# Mutating a nanobody against nitrogen regulatory protein P-II

The target is nitrogen regulatory protein P-II from Spirochaetales: MKRMEIILNQSIEEDFSEACRLQSVGAHFTKIPSVQGNGFSGPKKGDGVWPQLNACFVIYCSDAECKKIAAIVNLLRKTYPKEGIACFVAPEDFNAV

The starting nanobody, numbered sequentially along its chain: EVQLVESGGGVVQPGGSLRLSCAASGSSIRDYIVAWYRQAPGKQRELVALILIDGDTESADSVKGRFTISRVNAKDTVYLQMNSLRPEDTALYYCYMFGIGPGRVLEYWGQGTLVTVSS

In silico complex, binder last:
Amino acid sequence: MKRMEIILNQSIEEDFSEACRLQSVGAHFTKIPSVQGNGFSGPKKGDGVWPQLNACFVIYCSDAECKKIAAIVNLLRKTYPKEGIACFVAPEDFNAV
Amino acid sequence: EVQLVESGGGVVQPGGSLRLSCAASGSSIRDYIVAWYRQAPGKQRELVALILIDGDTESADSVKGRFTISRVNAKDTVYLQMNSLRPEDTALYYCYMFGIGPGRVLEYWGQGTLVTVSS
Repeated sequence: MKRMEIILNQSIEEDFSEACRLQSVGAHFTKIPSVQGNGFSGPKKGDGVWPQLNACFVIYCSDAECKKIAAIVNLLRKTYPKEGIACFVAPEDFNAV
Repeated sequence: EVQLVESGGGVVQPGGSLRLSCAASGSSIRDYIVAWYRQAPGKQRELVALILIDGDTESADSVKGRFTISRVNAKDTVYLQMNSLRPEDTALYYCYMFGIGPGRVLEYWGQGTLVTVSS
């Protein structure tokens, strides 16, 4: 079992979600919409100065699913090279219920 | 316009081998996840094997150890090497490409190449 956190601009969250759906991955996710952040591409605060916001996806998946989701993130990074897309993966030694 | 053309299908005896090719035009395959799907008569289309942009591969359990997917980005071509063929591998085999363009996801399908495994 892997835990992934993907943080990306709200403007591309639909691309991510649709890509996951078409690849039959990431069905068990939590999305935290409209999050603020300060990343490599600058602040996203949803205000008049920094109008954009991020979304955060938390996904629990298999190792095979994790590879596919990471590949989707890499495709997004190639298409949106100026966006700071974060993808974090936690190890599989989680055994809490 | 992106187009996928499969070739290499045919009739083969059980235990035989075939190599399928998928030639892409209108775009470079290096930016796509590429896969082979198959559909037997009366069945749903199923994933056979896929290859990621970094070269990592996945195969369905039913073909694991027998089929190998590969890509040659310089030729915009993906291959499926099929060994130890069984009658249940009889199907129409489709090439599939998946990518992400600005503001949309991109899916492309070939028209299919028929593989028949029979005595």

All structures and binding effects here come from a prediction model, not from laboratory measurement.

## 1. What happens if a CDR3 glycine becomes arginine?

The first mutation is G to R at position 99. The binder's G99 only grazes the target's L75.

Prediction: Strongly deleterious. The model cannot place the variant with confidence. A long, charged side chain may not fit beside a leucine, or the loop may need glycine's backbone freedom.

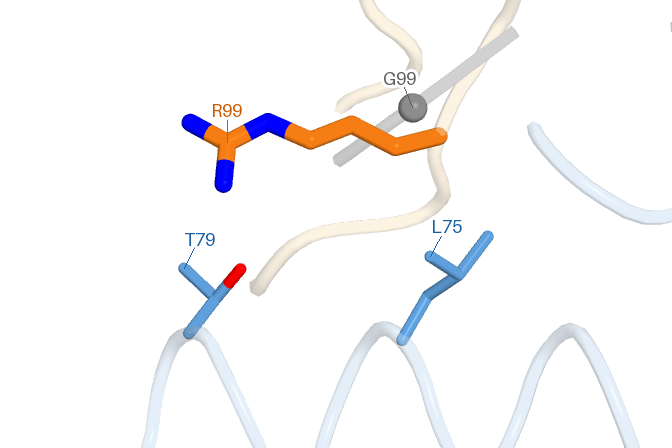
G to R at position 99, overlaid on the earlier pose near target L75 and T79, with the old side chain gray, the new one orange and target residues blue. In every panel, a dashed line is a polar contact in that particular model; only those that persist from model to model count as bonds in the text.

## 2. Can two acidic residues turn hydrophobic?

This step pairs D to I at position 31 with E to L at position 107. D31 forms a salt bridge with the target's K78, and E107 rests against its L22.

Prediction: The pair scores far below the running best, with no reliable pose. Isoleucine cannot keep the salt bridge, a plausible cost, but either mutation could be responsible.

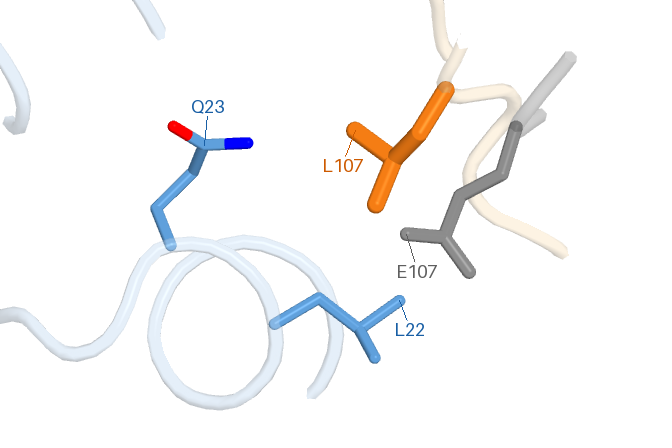
E to L at position 107, with target L22 and Q23.

## 3. What if phenylalanine at 33 accompanies arginine at 99?

I to F at position 33 joins G to R at position 99. I33 packs against the target's L75, which G99 just brushes.

Prediction: Computed affinity falls sharply, and the binding mode is uncertain. R99 was already very unfavorable alone, so we learn little about F33 except that it offers no rescue.

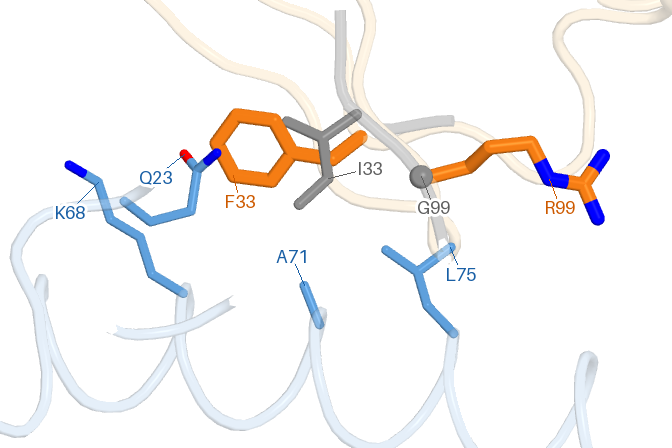
I to F at position 33 and G to R at position 99, with target Q23, K68, A71 and L75.

## 4. Does it matter which aromatic sits at 96?

The mutation is Y to W at position 96. The binder's tyrosine makes a hydrogen bond to the target's Q23.

Prediction: The swap is computed to be highly unfavorable and yields no convincing complex. Tryptophan is bulkier and lacks the hydroxyl, so it may suit neither the space nor the hydrogen bond.

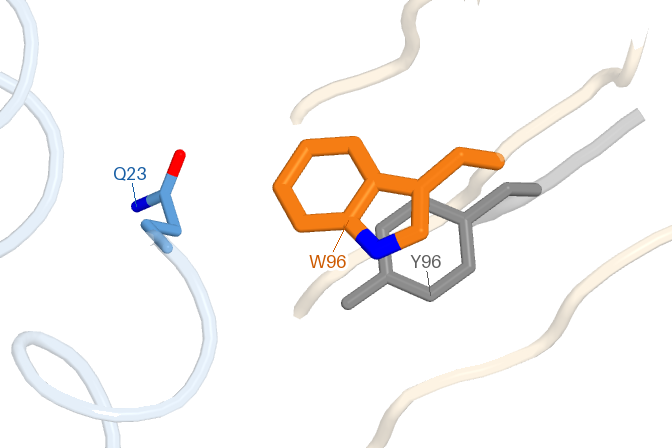
Y to W at position 96, with target Q23.

## 5. How does the CDR3 tip respond to tyrosine and asparagine?

Here I to Y at position 100 comes with P to N at position 102. I100 packs against the target's A19, L75 and L76, and its backbone hydrogen-bonds to T79. P102 leans on that same threonine.

Prediction: Predicted affinity decreases steeply, leaving no trustworthy pose. Tyrosine may crowd a snug hydrophobic site, and removing proline may loosen the loop. The two effects cannot be separated.

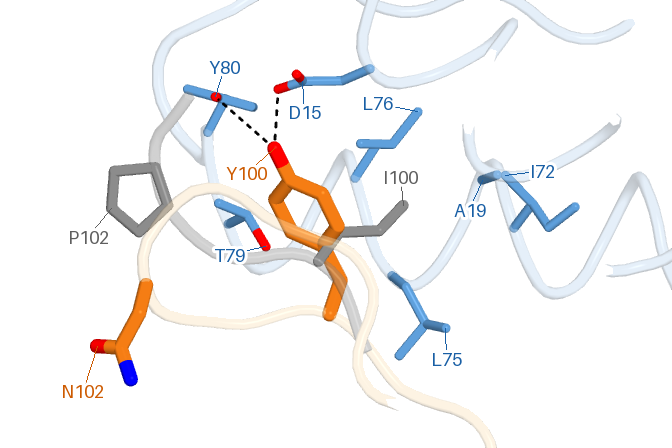
I to Y at position 100 and P to N at position 102, with target residues including A19, L75, L76 and T79.

## 6. What does phenylalanine do at 104?

This step tries R to F at position 104. The binder's arginine makes only glancing contact with the target's D15.

Prediction: The variant scores below the running best and is not confidently docked. A rigid, hydrophobic ring may be a poor neighbor for aspartate.

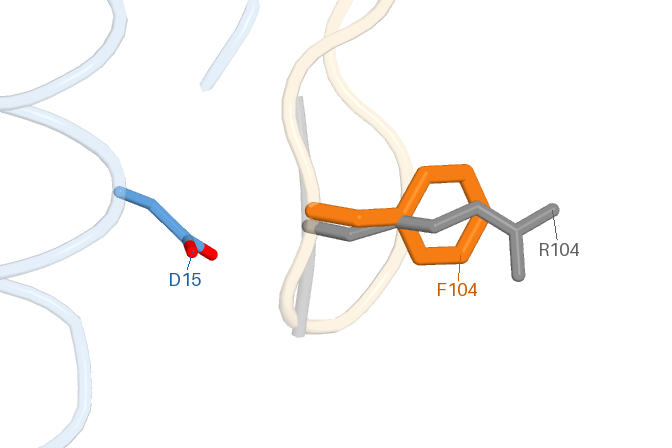
R to F at position 104, with target D15.

## 7. How does a tyrosine fare in CDR2?

The mutation is I to Y at position 53, where isoleucine packs against the target's L75 and K78.

Prediction: About neutral, so I53 stays. Y53 lies against the target's A71, N74 and L75 and hydrogen-bonds to N74, but no longer packs against K78. The gains and the loss may simply cancel.

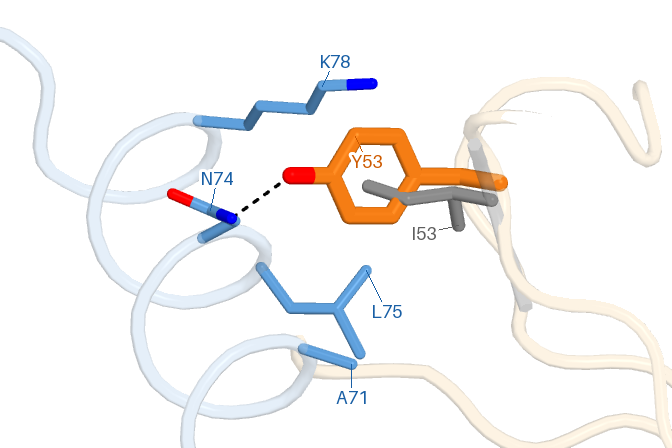
I to Y at position 53, with target A71, N74, L75 and K78.

## 8. What if two glutamates lose their charge?

E to M at position 58 is combined with E to I at position 107. E58 skims the target's A64 and K67, while E107 sits against its L22.

Prediction: The pair is predicted to weaken binding, and its placement is uncertain. Losing a negative charge near the target's lysines could matter. However, both variants with a hydrophobic residue at 107 score lower, so that position is also a suspect.

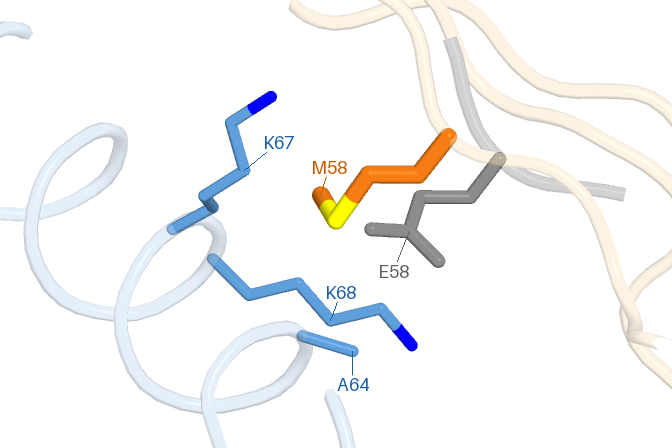
E to M at position 58, with target A64, K67 and K68.

## 9. Are arginine and lysine interchangeable at 30?

The mutation is R to K at position 30 in CDR1. R30 has only marginal contact with the target's K78.

Prediction: Predicted affinity is essentially unchanged, and R30 stays. Lysine keeps both the charge and the faint contact, probably leaving the target little to distinguish.

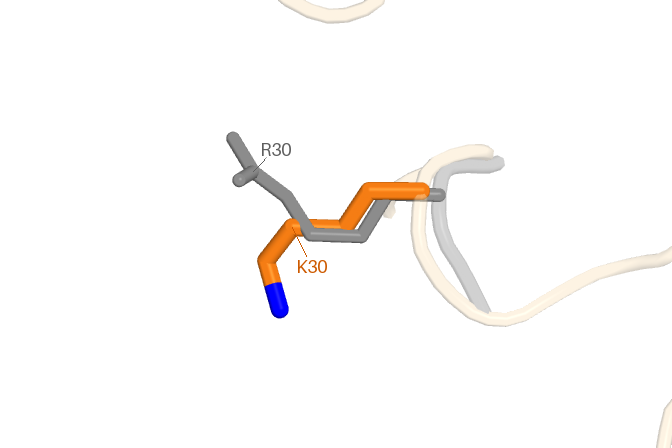
R to K at position 30, with no target residue close enough to draw.

## 10. What comes of shrinking 104 and enlarging 105?

R to G at position 104 comes with V to I at position 105. R104 grazes the target's D15, and V105 packs against its E18, A19 and L22.

Prediction: The pair is predicted to be beneficial and becomes the running best. Both positions keep their target neighbors. Elsewhere, the binder's I53 stops packing against target K78, and its G103 loses a backbone hydrogen bond to target Y80. The contacts do not explain the gain. Glycine might relax the loop, or isoleucine might fill its site better.

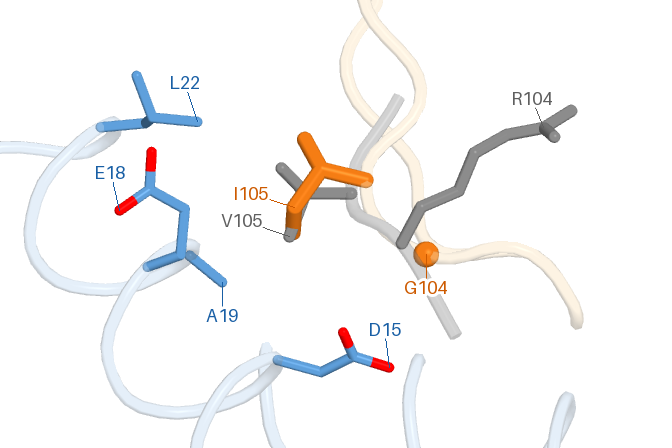
R to G at position 104 and V to I at position 105, with target D15, E18, A19 and L22.

## 11. How do amides behave at 96 and 100?

This step makes Y to N at position 96 and I to Q at position 100. Y96 hydrogen-bonds to the target's Q23. I100 packs against its L75 and L76, with a backbone hydrogen bond to T79.

Prediction: The variant scores far below the running best, without a dependable pose. Asparagine may be too short to reach Q23, and glutamine brings a polar group to a leucine patch. Either could account for the drop.

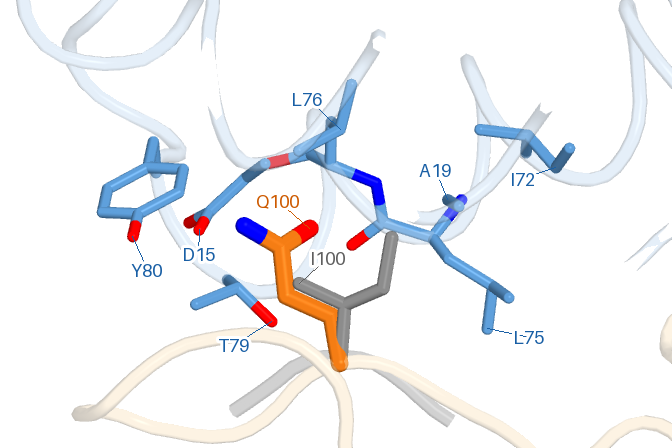
I to Q at position 100, overlaid on the earlier pose, with target residues including L75, L76 and T79.

## 12. What do valine at 33 and aspartate at 98 do together?

The mutations are I to V at position 33 and F to D at position 98. Both original residues touch the target's L75, and F98 also covers its A19, L22 and Q23.

Prediction: Strongly deleterious, with no clear binding mode. Putting a charge on a mostly hydrophobic surface is the likelier cause, though the shorter V33 may contribute.

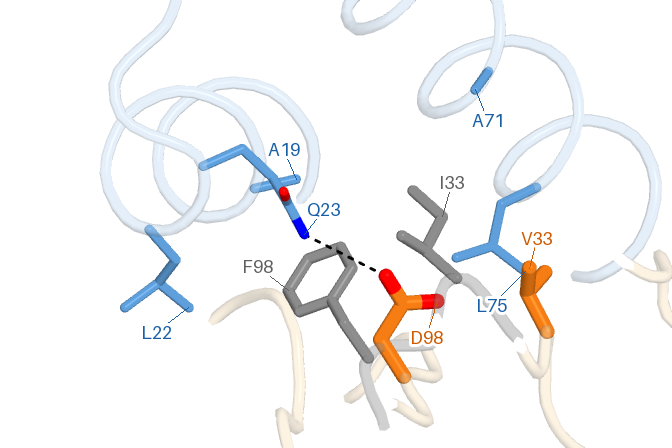
I to V at position 33 and F to D at position 98, with target A19, L22, Q23, A71 and L75.

## 13. Can valine stand in at both 98 and 100?

F to V at position 98 accompanies I to V at position 100. Between them, F98 and I100 contact the target's A19, L22, Q23, L75, L76 and T79.

Prediction: The double swap is computed to be very unfavorable, and the model settles on no firm pose. Both replacements are hydrophobic, which suggests that this surface also needs enough side-chain volume.

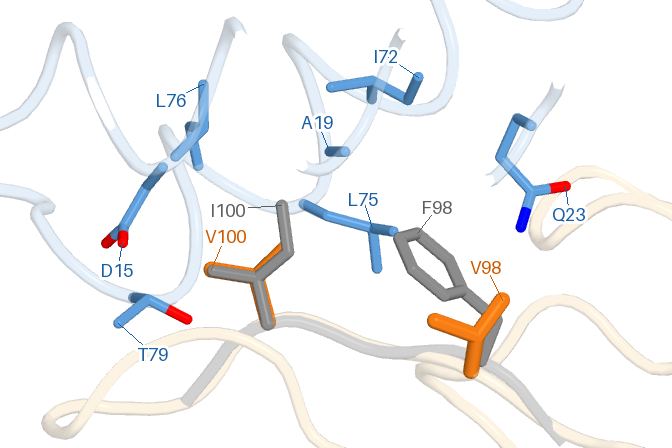
F to V at position 98 and I to V at position 100, overlaid on the earlier pose, with target residues including A19, Q23, L75 and L76.

## 14. Does a residue without target contacts matter?

The mutation is V to L at position 34 in CDR1. V34 has no consistent contact with the target.

Prediction: Predicted affinity increases, and L34 joins the running best. It makes no stable target contact either, so any explanation is indirect. Leucine may pack better inside the nanobody and steady its neighbor I33.

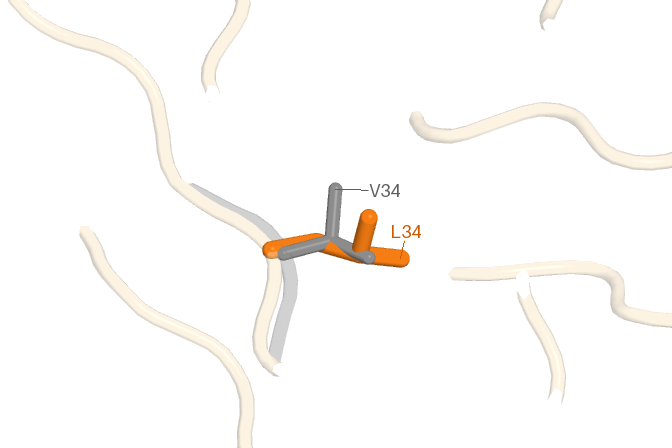
V to L at position 34, with no target residue close enough to draw.

## 15. What if 105 returns to valine?

I to V at position 105 undoes part of step 10. I105 packs against the target's E18, A19 and L22.

Prediction: The reversal scores level with the running best, which keeps I105. Valine touches the same residues. The extra methyl group seems dispensable, pointing to G104 as the likelier source of the gain in step 10.

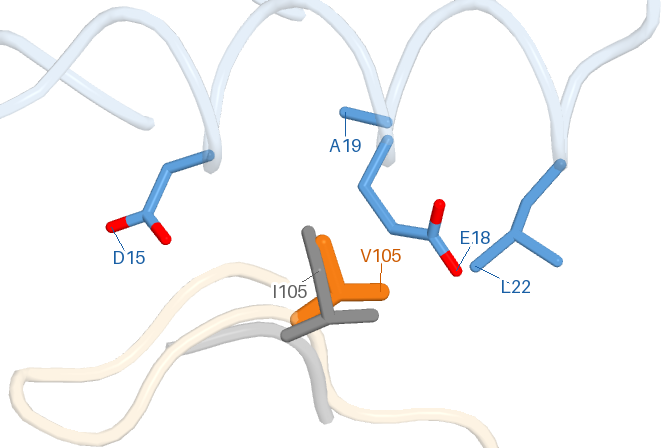
I to V at position 105, with target D15, E18, A19 and L22.

## 16. What does valine at 100 do alone?

I to V at position 100 now comes by itself. I100 packs against the target's L75 and L76 and hydrogen-bonds through its backbone to T79.

Prediction: This is predicted to weaken binding, so I100 stays. V100 keeps those contacts, but the binder's P102 no longer packs against target T79. The shorter side chain may seat the loop tip less well. The larger drop in step 13 suggests that losing F98 added its own cost.

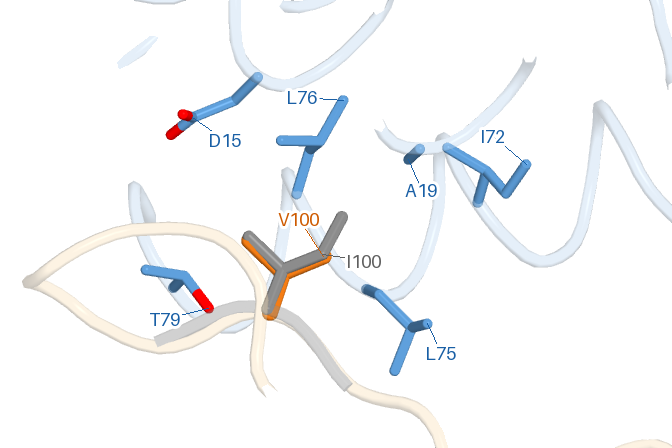
I to V at position 100, with target residues including L75, L76 and T79.

## 17. How does glutamine fare at 53?

The mutation is I to Q at position 53. In the running best, I53 packs against only the target's L75.

Prediction: Computed to be favorable, and Q53 is carried forward. It packs against the target's A71 and L75 and hydrogen-bonds to both N74 and the A71 backbone. The binder's I100 also gains contact with target D15. Tyrosine reached N74 without a net benefit, so the additional backbone bond or glutamine's slimmer shape may make the difference.

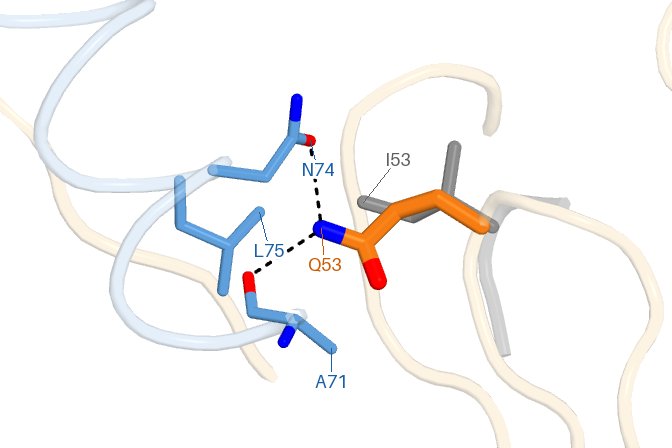
I to Q at position 53, with target A71, N74 and L75.

## 18. How much does side-chain size matter at 33?

The mutation is I to A at position 33, where isoleucine packs against the target's L75.

Prediction: The variant scores far below the running best and cannot be placed reliably. Alanine probably leaves a gap beside L75, so I33 stays.

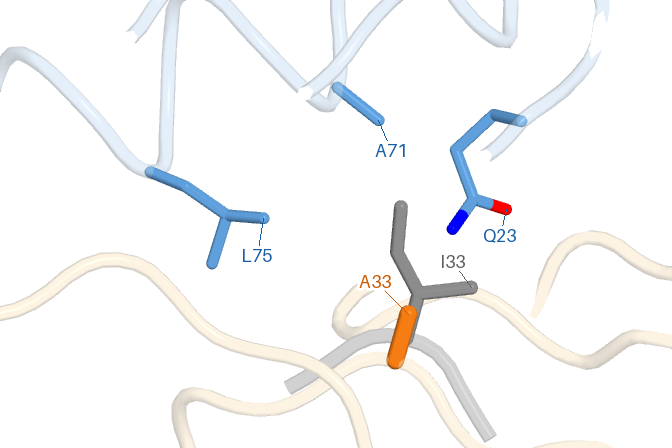
I to A at position 33, with target Q23, A71 and L75.

## What does this target want from a binder?

The best design comes from step 17 and scores far above the start, with a confidently predicted interface. It carries V to L at position 34, I to Q at position 53, R to G at position 104 and V to I at position 105.

Its sequence: EVQLVESGGGVVQPGGSLRLSCAASGSSIRDYILAWYRQAPGKQRELVALILQDGDTESADSVKGRFTISRVNAKDTVYLQMNSLRPEDTALYYCYMFGIGPGGILEYWGQGTLVTVSS

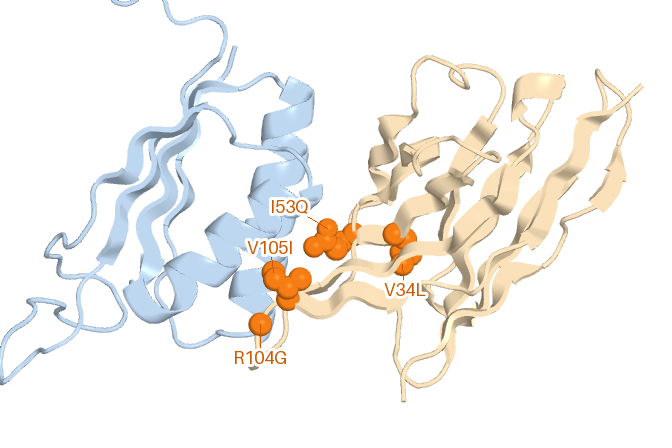
The final complex, with the target pale blue, the binder pale orange and the mutated side chains as orange spheres.

The predictions favor full-sized hydrophobic side chains on the target's helical patch of A19, L22, L75 and L76. The binder's I33, F98 and I100 carry this contact and converge on target L75. Binder P102 rests on target T79, and position 105 accepts valine or isoleucine.

Around that patch, the predictions favor polar partners. Binder Q53 hydrogen-bonds to target N74 and the A71 backbone. In the final model, binder D56 and E58 form salt bridges with target K67 and K68 respectively, while binder D31 and E107 pack against target K78 and L22. Glycine at 104 and leucine at 34 appear to help indirectly.

The predictions argue against shrinking binder positions 33, 98 or 100, and against R99, W96 and F104. Polar replacements in the central patch and hydrophobic replacements for the surrounding acidic residues also look unfavorable, though these were tried only in pairs.